Substitutions in a nanobody against a Flavobacteriaceae T9SS domain protein

The target was a T9SS C-terminal target domain-containing protein from Flavobacteriaceae.

Target sequence: MKQKYILYILFSLFISVSGIAQEKKNTSTKTDGIEGLQIFPNPVTNGRIYISTDQNSNSREVEIYDMLGKKVYEVTLYGNNKEINISNLNPGIYLIKVKENNTSATRKLVIK

Starting nanobody, numbered sequentially along the chain: EVQLVESGGGLVQPGGSLRLSCVGSGRSLEYSILGWYRQAPGQEPEFLARILFTGITQYADSVKGRFTISRDLAKSTVYLQMDYLKPEDTAVYYCNAYDITEGEHAWGQGTQVTVSS

In silico complex, binder last:
Amino acid sequence: MKQKYILYILFSLFISVSGIAQEKKNTSTKTDGIEGLQIFPNPVTNGRIYISTDQNSNSREVEIYDMLGKKVYEVTLYGNNKEINISNLNPGIYLIKVKENNTSATRKLVIK
Amino acid sequence: EVQLVESGGGLVQPGGSLRLSCVGSGRSLEYSILGWYRQAPGQEPEFLARILFTGITQYADSVKGRFTISRDLAKSTVYLQMDYLKPEDTAVYYCNAYDITEGEHAWGQGTQVTVSS
Repeated sequence: MKQKYILYILFSLFISVSGIAQEKKNTSTKTDGIEGLQIFPNPVTNGRIYISTDQNSNSREVEIYDMLGKKVYEVTLYGNNKEINISNLNPGIYLIKVKENNTSATRKLVIK
Repeated sequence: EVQLVESGGGLVQPGGSLRLSCVGSGRSLEYSILGWYRQAPGQEPEFLARILFTGITQYADSVKGRFTISRDLAKSTVYLQMDYLKPEDTAVYYCNAYDITEGEHAWGQGTQVTVSS
């Protein structure tokens, strides 16, 4: 399929306008690869969120993306550490991705 | 990976309307930036509209007021409503999904829109 290469080239040449975002509520909590994943509070107002799962993992990777797709935060949590400090992020709507035991899940995160 | 299939193109008279659909399969579009682009023969691709994962929409000036992007995440579908079509809207229309957390783009193969009397 040679047309795929044309589409890829076209995309790489693009880039004219920037964007802004608004969100639809995501309420799915089951089969996104990490059992028992909870990310709270959400919305967050004091710059601190907690991540818990049902798995007994040595580590979790946490990534946060803004609505334009830029990774704006990254941390690895070890052991029993469940808290991350995101007080440096501006208010807004973000995506948070958690990786654990070769699986991952993504949630909407609202920072106020 | 997500695969996208556009439909709804065709021949329409100037001043007419068309609604394009783009159905995704493979992965949820929930955390994607979804967009429509077009390319006429011999021209560079043109951004038309996008809808961010938050639901906020953006439009190129050339189509603002005439085109409307929307989505139905339960059906994994993004739409482009095109009103008041002009001959200069004649092009192949492509939808795009950018999966933010995977950093991946998917493109459909396109659907032809022809505006002619």

All structures and binding effects reported here came from computational prediction, not measurement.

The first candidate was Y31R, and predicted binding was greatly diminished by it. Tyr31, in the nanobody's CDR1, had rested against target Leu95 and Thr106, whereas the arginine version could not be placed reliably on the target. A flexible, charged side chain was probably a poor replacement for a ring on this largely nonpolar patch. The starting design remained the incumbent, meaning the best so far.

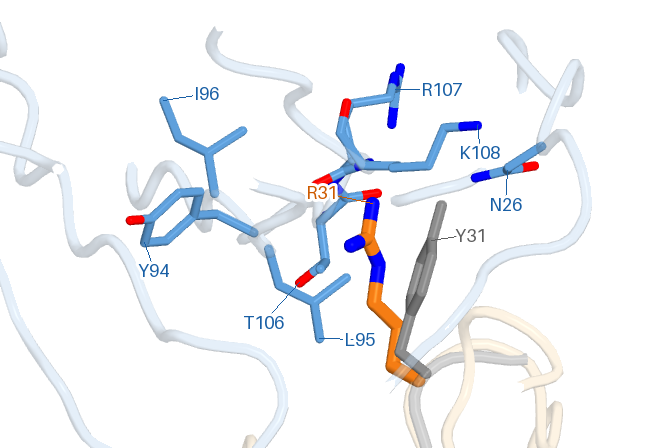
Y31R on the earlier pose, with the old side chain gray, the new one orange, and target residues including Leu95 and Thr106 blue. In every panel, a dashed line is a polar contact in that particular model; only those that persist from model to model count as bonds in the text.

With Q58E, predicted binding stayed about where it was. Gln58 in CDR2 had only grazed target Ser18 and Gly19, and in a shifted pose the glutamate found no lasting partner. There seemed little to lose here, and the substitution was not kept.

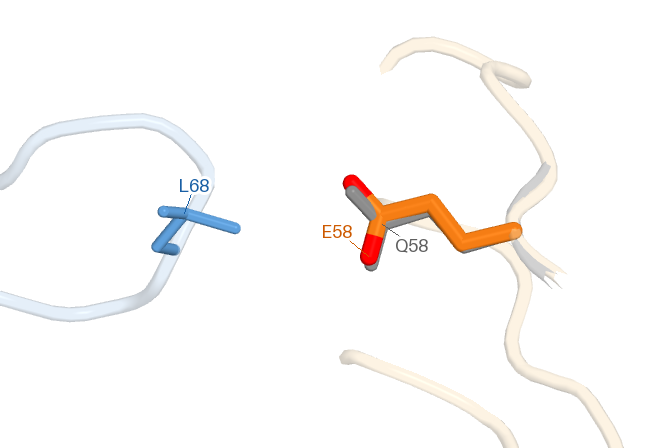
Q58E near target Leu68, with the old binder laid onto the new pose.

I56L against the incumbent was predicted to be roughly equivalent. Ile56 in CDR2 had leaned on target Gln22, while the leucine brushed target Met67 as the pose moved. Exchanging these similarly sized hydrophobes offered no apparent advantage, so isoleucine stayed.

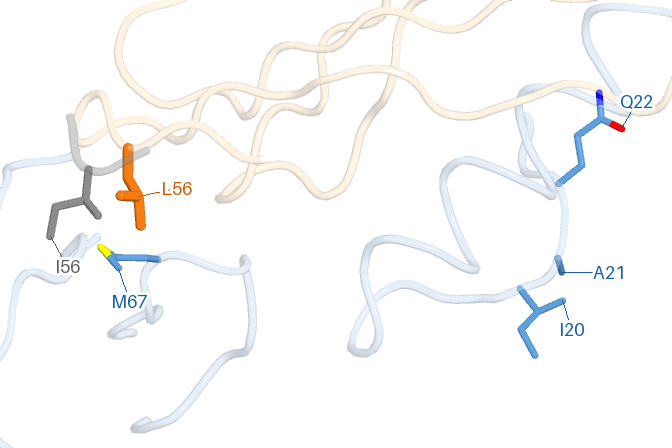
I56L with target Ile20, Ala21, Gln22 and Met67.

H105D was evaluated, and the computed call was neutral. The pose shifted, but neither histidine nor aspartate at this CDR3 position held a consistent contact with the target, which may explain why the added negative charge mattered so little. The incumbent stood.

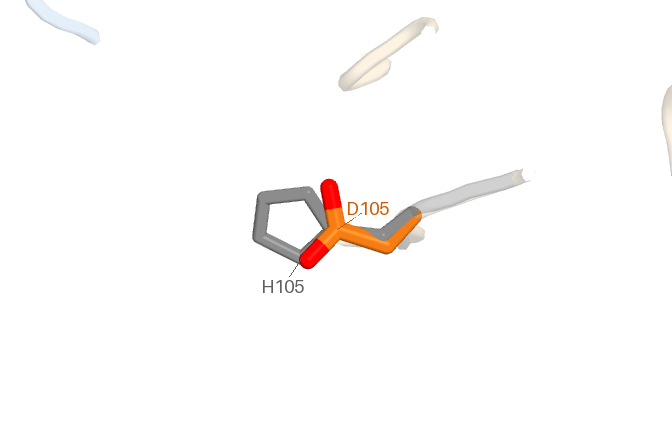
H105D with the old binder laid onto the new pose and no target residue close enough to draw.

The next candidate was L52I, which sharply diminished modelled binding. Leu52 in CDR2 had no stable target contact at this stage, yet isoleucine left the complex without a dependable pose. The contacts did not explain this, although branching next to the backbone might have disturbed the loop. Leucine was retained.

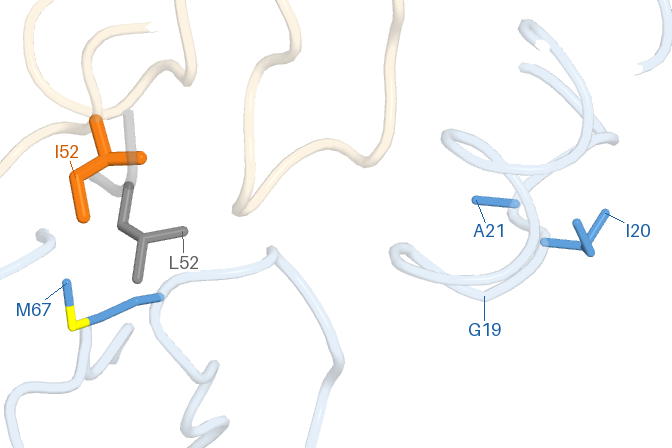
L52I with target Gly19, Ile20, Ala21 and Met67.

With R50G/G55Q, predicted binding went far down. Both positions lay in CDR2, where Arg50 had lightly touched target Phe14 and Gly55 had skimmed target Gln22 and Glu23. No convincing pose emerged afterward. Adding one glycine and removing another could have altered the loop's shape, but neither substitution could be blamed separately, and both were dropped.

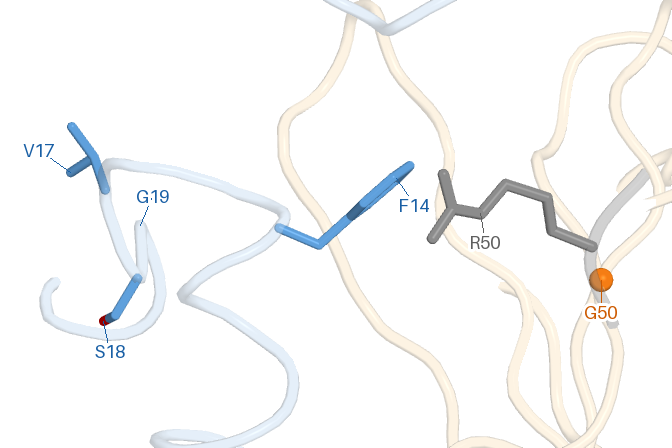
R50G with target Phe14, Val17, Ser18 and Gly19.

H105R against the incumbent came out stronger in the prediction. Where the CDR3 histidine had lacked a regular partner, arginine just reached target Phe11 in a shifted pose. Arginine can interact favorably with aromatic rings, though such a light touch was a thin explanation for the gain. H105R was carried forward.

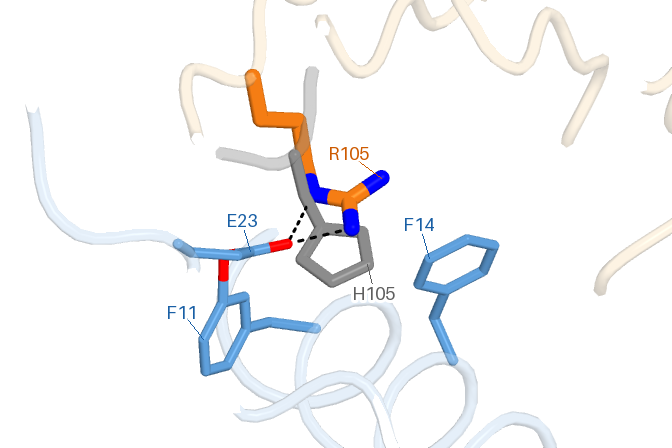
H105R with target Phe11, Phe14 and Glu23.

T101P was evaluated next, and the computed call was strongly favorable. Thr101 in CDR3 had sat against target Tyr65, Leu95 and Lys97. With the pose adjusted, proline lay against target Leu95 and Thr106 and preserved the backbone hydrogen bond to Lys97. Its ring plausibly stiffened the loop in a useful shape while offering nonpolar surface to the target's strands. It joined Arg105 in the incumbent.

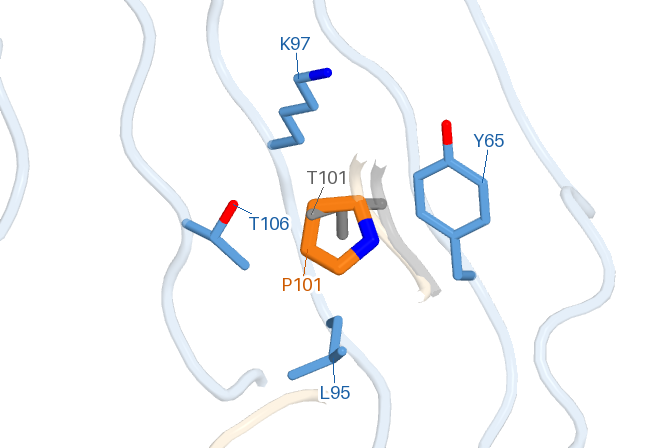
T101P with target Tyr65, Leu95, Lys97 and Thr106.

The pair Y31D/L52K was then examined, and expected binding was severely diminished. In the incumbent, Tyr31 contacted target Leu95, Thr106 and Lys108 and hydrogen bonded to the Thr106 backbone, while Leu52 now rested on target Met67 and Leu68. The candidate had no trustworthy pose and was discarded. Burying charges against these greasy residues was probably costly, though each substitution's share was unknown.

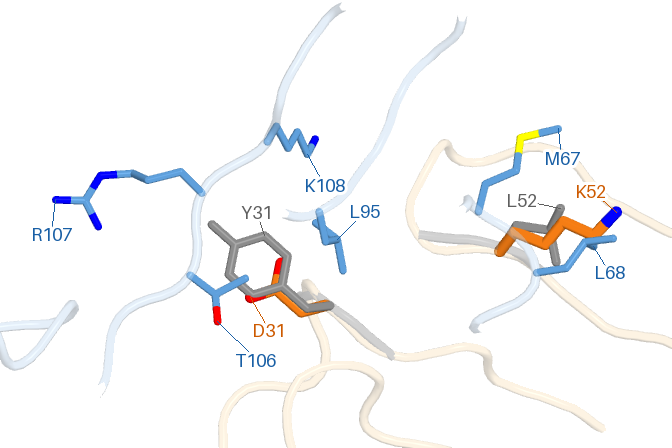
Y31D/L52K on the earlier pose, with target Met67, Leu68, Leu95 and Thr106.

With Y31F/L52F, predicted binding went up. As the pose shifted, the binder's Phe31 held on to target Leu95 and Thr106 but gave up the tyrosine's hydrogen bond and its contact with Lys108. Phe52 covered target Met67 and Leu68, as leucine had. The hydrogen bond thus appeared dispensable, and the larger side chain at 52 may have fitted the target loop better, but the credit belonged to the pair. Both entered the incumbent.

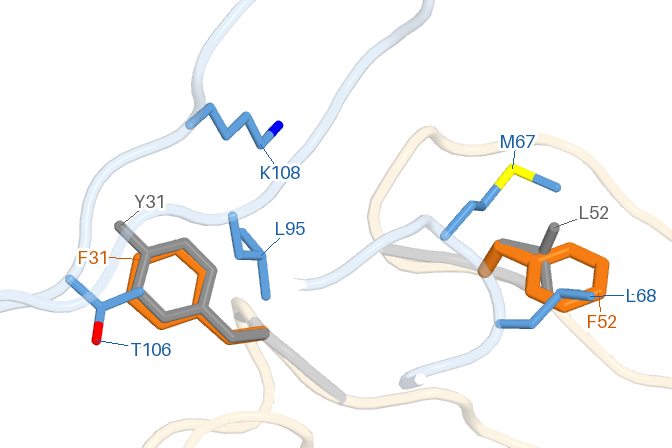
Y31F/L52F with target Met67, Leu68, Leu95 and Thr106, the old binder laid onto the new pose.

R50H against this incumbent was about equivalent in modelled binding. By now Arg50 in CDR2 had no persistent contact with the target, and histidine made none either, despite some movement of the pose. Arginine was left in place.

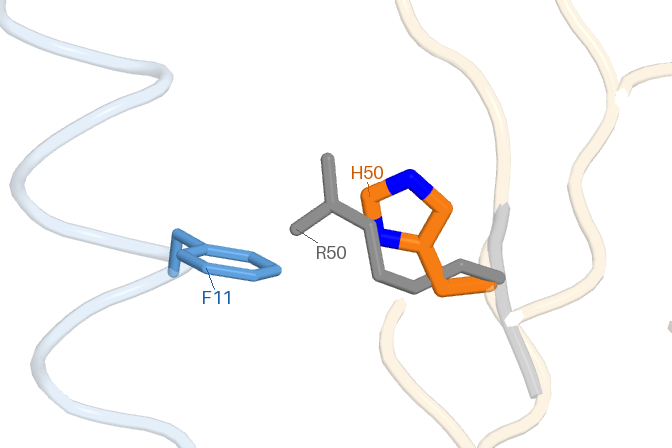
R50H near target Phe11, with the old binder laid onto the new pose.

Y98I/I100V was evaluated, and the predicted effect was unfavorable. In CDR3, Tyr98 had grazed target Gly69, a touch that isoleucine lost. Val100 met the same target residues as Ile100, namely Tyr65, Gly69 and Leu95, but the nanobody adopted a different pose. Valine may have filled that site less well, or the tyrosine may have supported the loop. The pair could not distinguish these ideas and was rejected.

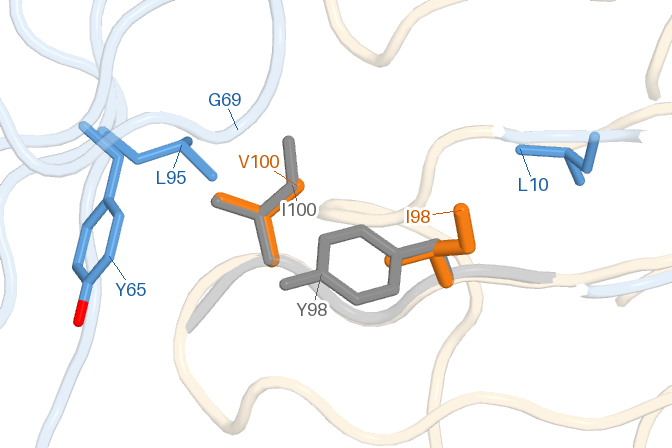
Y98I/I100V with target Tyr65, Gly69 and Leu95, the old binder laid onto the new pose.

When R27N was examined, predicted binding was essentially unaffected. The pose shifted, but this CDR1 position made no sustained target contact as either arginine or asparagine, suggesting that its positive charge contributed little. The substitution was not adopted.

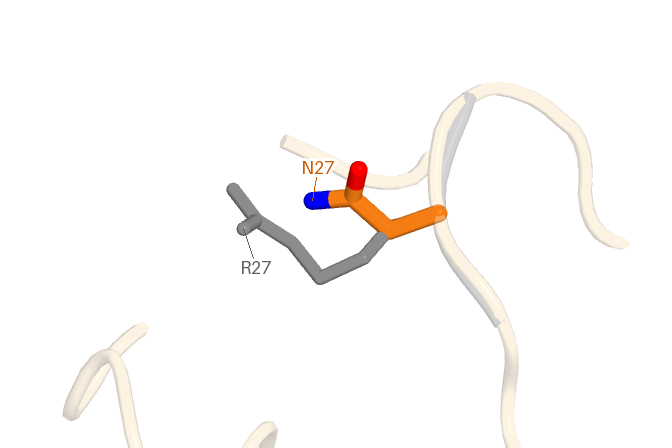
R27N with the old binder laid onto the new pose and no target residue within drawing range.

With I100F, modelled binding fell steeply. Phenylalanine still met target Tyr65, Gly69 and Leu95, but the pose moved, and the neighboring binder residue Pro101 traded target Thr106 for Tyr65. The bulkier ring seemed to have nudged CDR3 out of its preferred seat, so touching the same partners did not guarantee the same fit. Ile100 stayed.

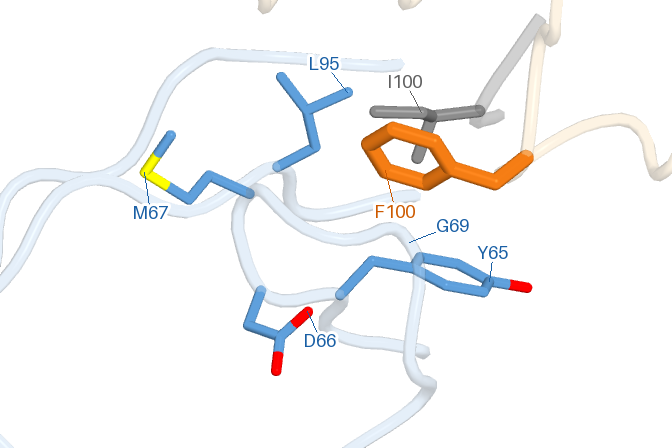
I100F with target Tyr65, Gly69 and Leu95, the old binder laid onto the new pose.

F31S against the incumbent was predicted to be weaker. The CDR1 phenylalanine had pressed against target Leu95 and Thr106, which serine only skimmed in a shifted pose. A small polar side chain presumably left much of that patch uncovered, and Phe31 was kept.

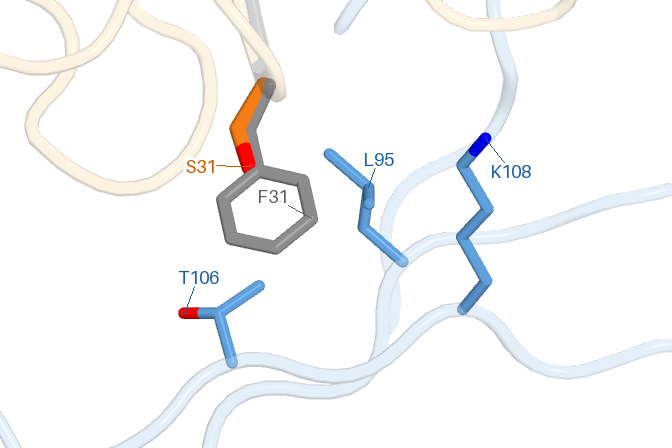
F31S with target Leu95, Thr106 and Lys108.

I56L was evaluated again in the newer background, and the computed call was neutral. This time the binder's Ile56 lay against target Met67, and leucine did likewise with a shift in pose. The flexible methionine apparently accommodated either shape. The incumbent did not change.

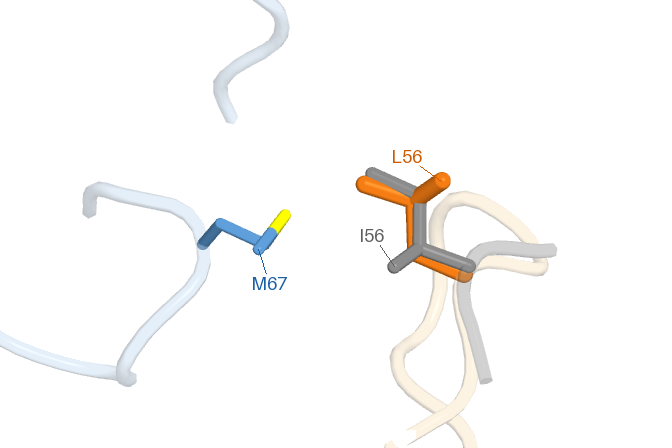
I56L with target Met67.

The candidate F31I was examined, and predicted binding was greatly diminished. Isoleucine retained the contacts with target Leu95 and Thr106 and added Arg107. In the shifted pose, binder Glu30 also gained target Lys108, and binder Pro101 gained target Tyr65. However, binder Ile33 and Phe52 both lost target Leu68, and binder Ile100 lost target Leu95. Since even serine had cost less, hydrophobicity alone was evidently not enough at position 31. The branched side chain probably reseated the nanobody at the expense of its central contacts, and it was not kept.

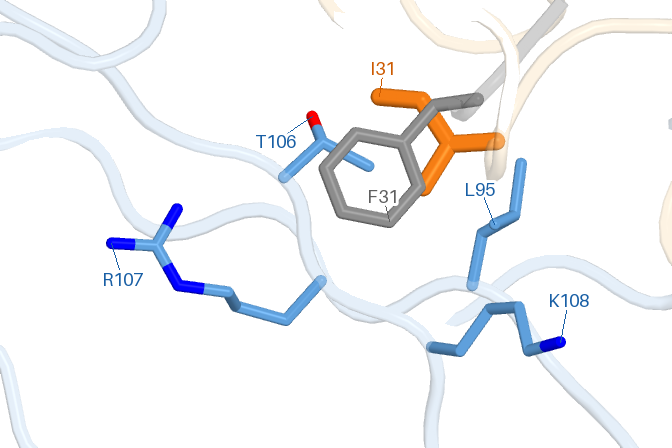
F31I with target Leu95, Thr106, Arg107 and Lys108.

With I100L, expected binding dropped a long way. Leucine in this CDR3 slot kept target Gly69 and Leu95 but lost Tyr65, and as the pose moved, binder Thr54 came away from target Met67. Leucine and isoleucine are the same size, so the result pointed to the position of the branch as important. Isoleucine remained.

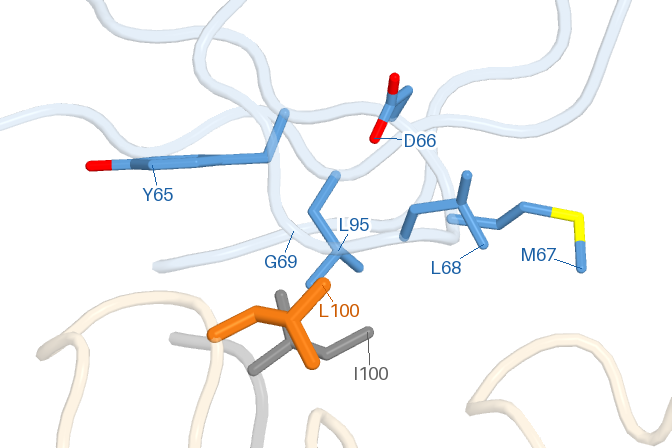
I100L with target Tyr65, Met67, Gly69 and Leu95.

F52G against the incumbent was far weaker in the prediction. Glycine scarcely reached target Met67 and Leu68, which the CDR2 ring had covered. In the shifted pose, binder Arg50 moved onto target Leu68, and binder Ile100 gained a backbone hydrogen bond to target Lys97. Meanwhile the binder's Ile100 lost target Gly69, its Pro101 lost target Leu95, and its Glu102 lost a salt bridge to target Lys97. Phe52 therefore seemed to help position CDR3 as well as cover its own patch, and it was retained.

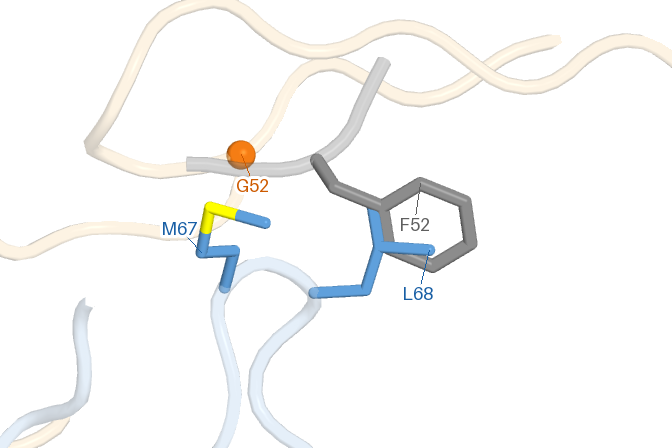
F52G with target Met67 and Leu68.

The best design overall carried Y31F/L52F/T101P/H105R. It was predicted to bind far better than the starting nanobody, and its interface was modelled with confidence.

Its sequence: EVQLVESGGGLVQPGGSLRLSCVGSGRSLEFSILGWYRQAPGQEPEFLARIFFTGITQYADSVKGRFTISRDLAKSTVYLQMDYLKPEDTAVYYCNAYDIPEGERAWGQGTQVTVSS

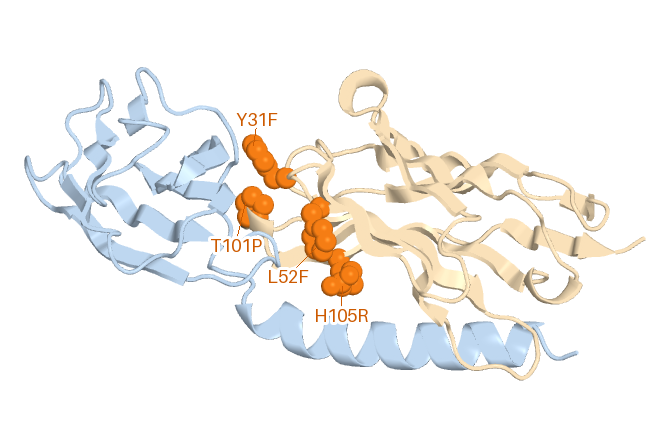
The whole final complex, with the target pale blue, the binder pale orange, and side chains that differ from the start as orange spheres.

The predictions favored a closely fitted hydrophobic surface over the target's Met67, Leu68 and Gly69 loop and its strand residues Tyr65, Ile93, Leu95 and Thr106. On the binder, that meant an aromatic ring at position 31 against target Leu95 and Thr106, and a large hydrophobe at 52 against target Met67 and Leu68, with two phenylalanines the best combination tried. In CDR3, it meant isoleucine at 100 against target Tyr65, Gly69 and Leu95, and proline at 101, with its backbone hydrogen bond to target Lys97. Arginine was favored at 105, for less clear reasons.

Binder Ile33, Phe53 and Thr54 extended the packing over the same region, Glu102 supplied the salt bridge to target Lys97, and framework Trp107 rested on Phe14 in a target helix, although none of these was tested by substitution. The single substitutions tried at binder positions 27, 50, 56 and 58 made little difference. The predictions argued against arginine, serine or isoleucine at 31, isoleucine or glycine at 52, and leucine or phenylalanine at 100, as well as the pairs Y31D/L52K, R50G/G55Q and Y98I/I100V. At the center of this interface, they favored particular side chain shapes, and even conservative hydrophobic exchanges could be costly.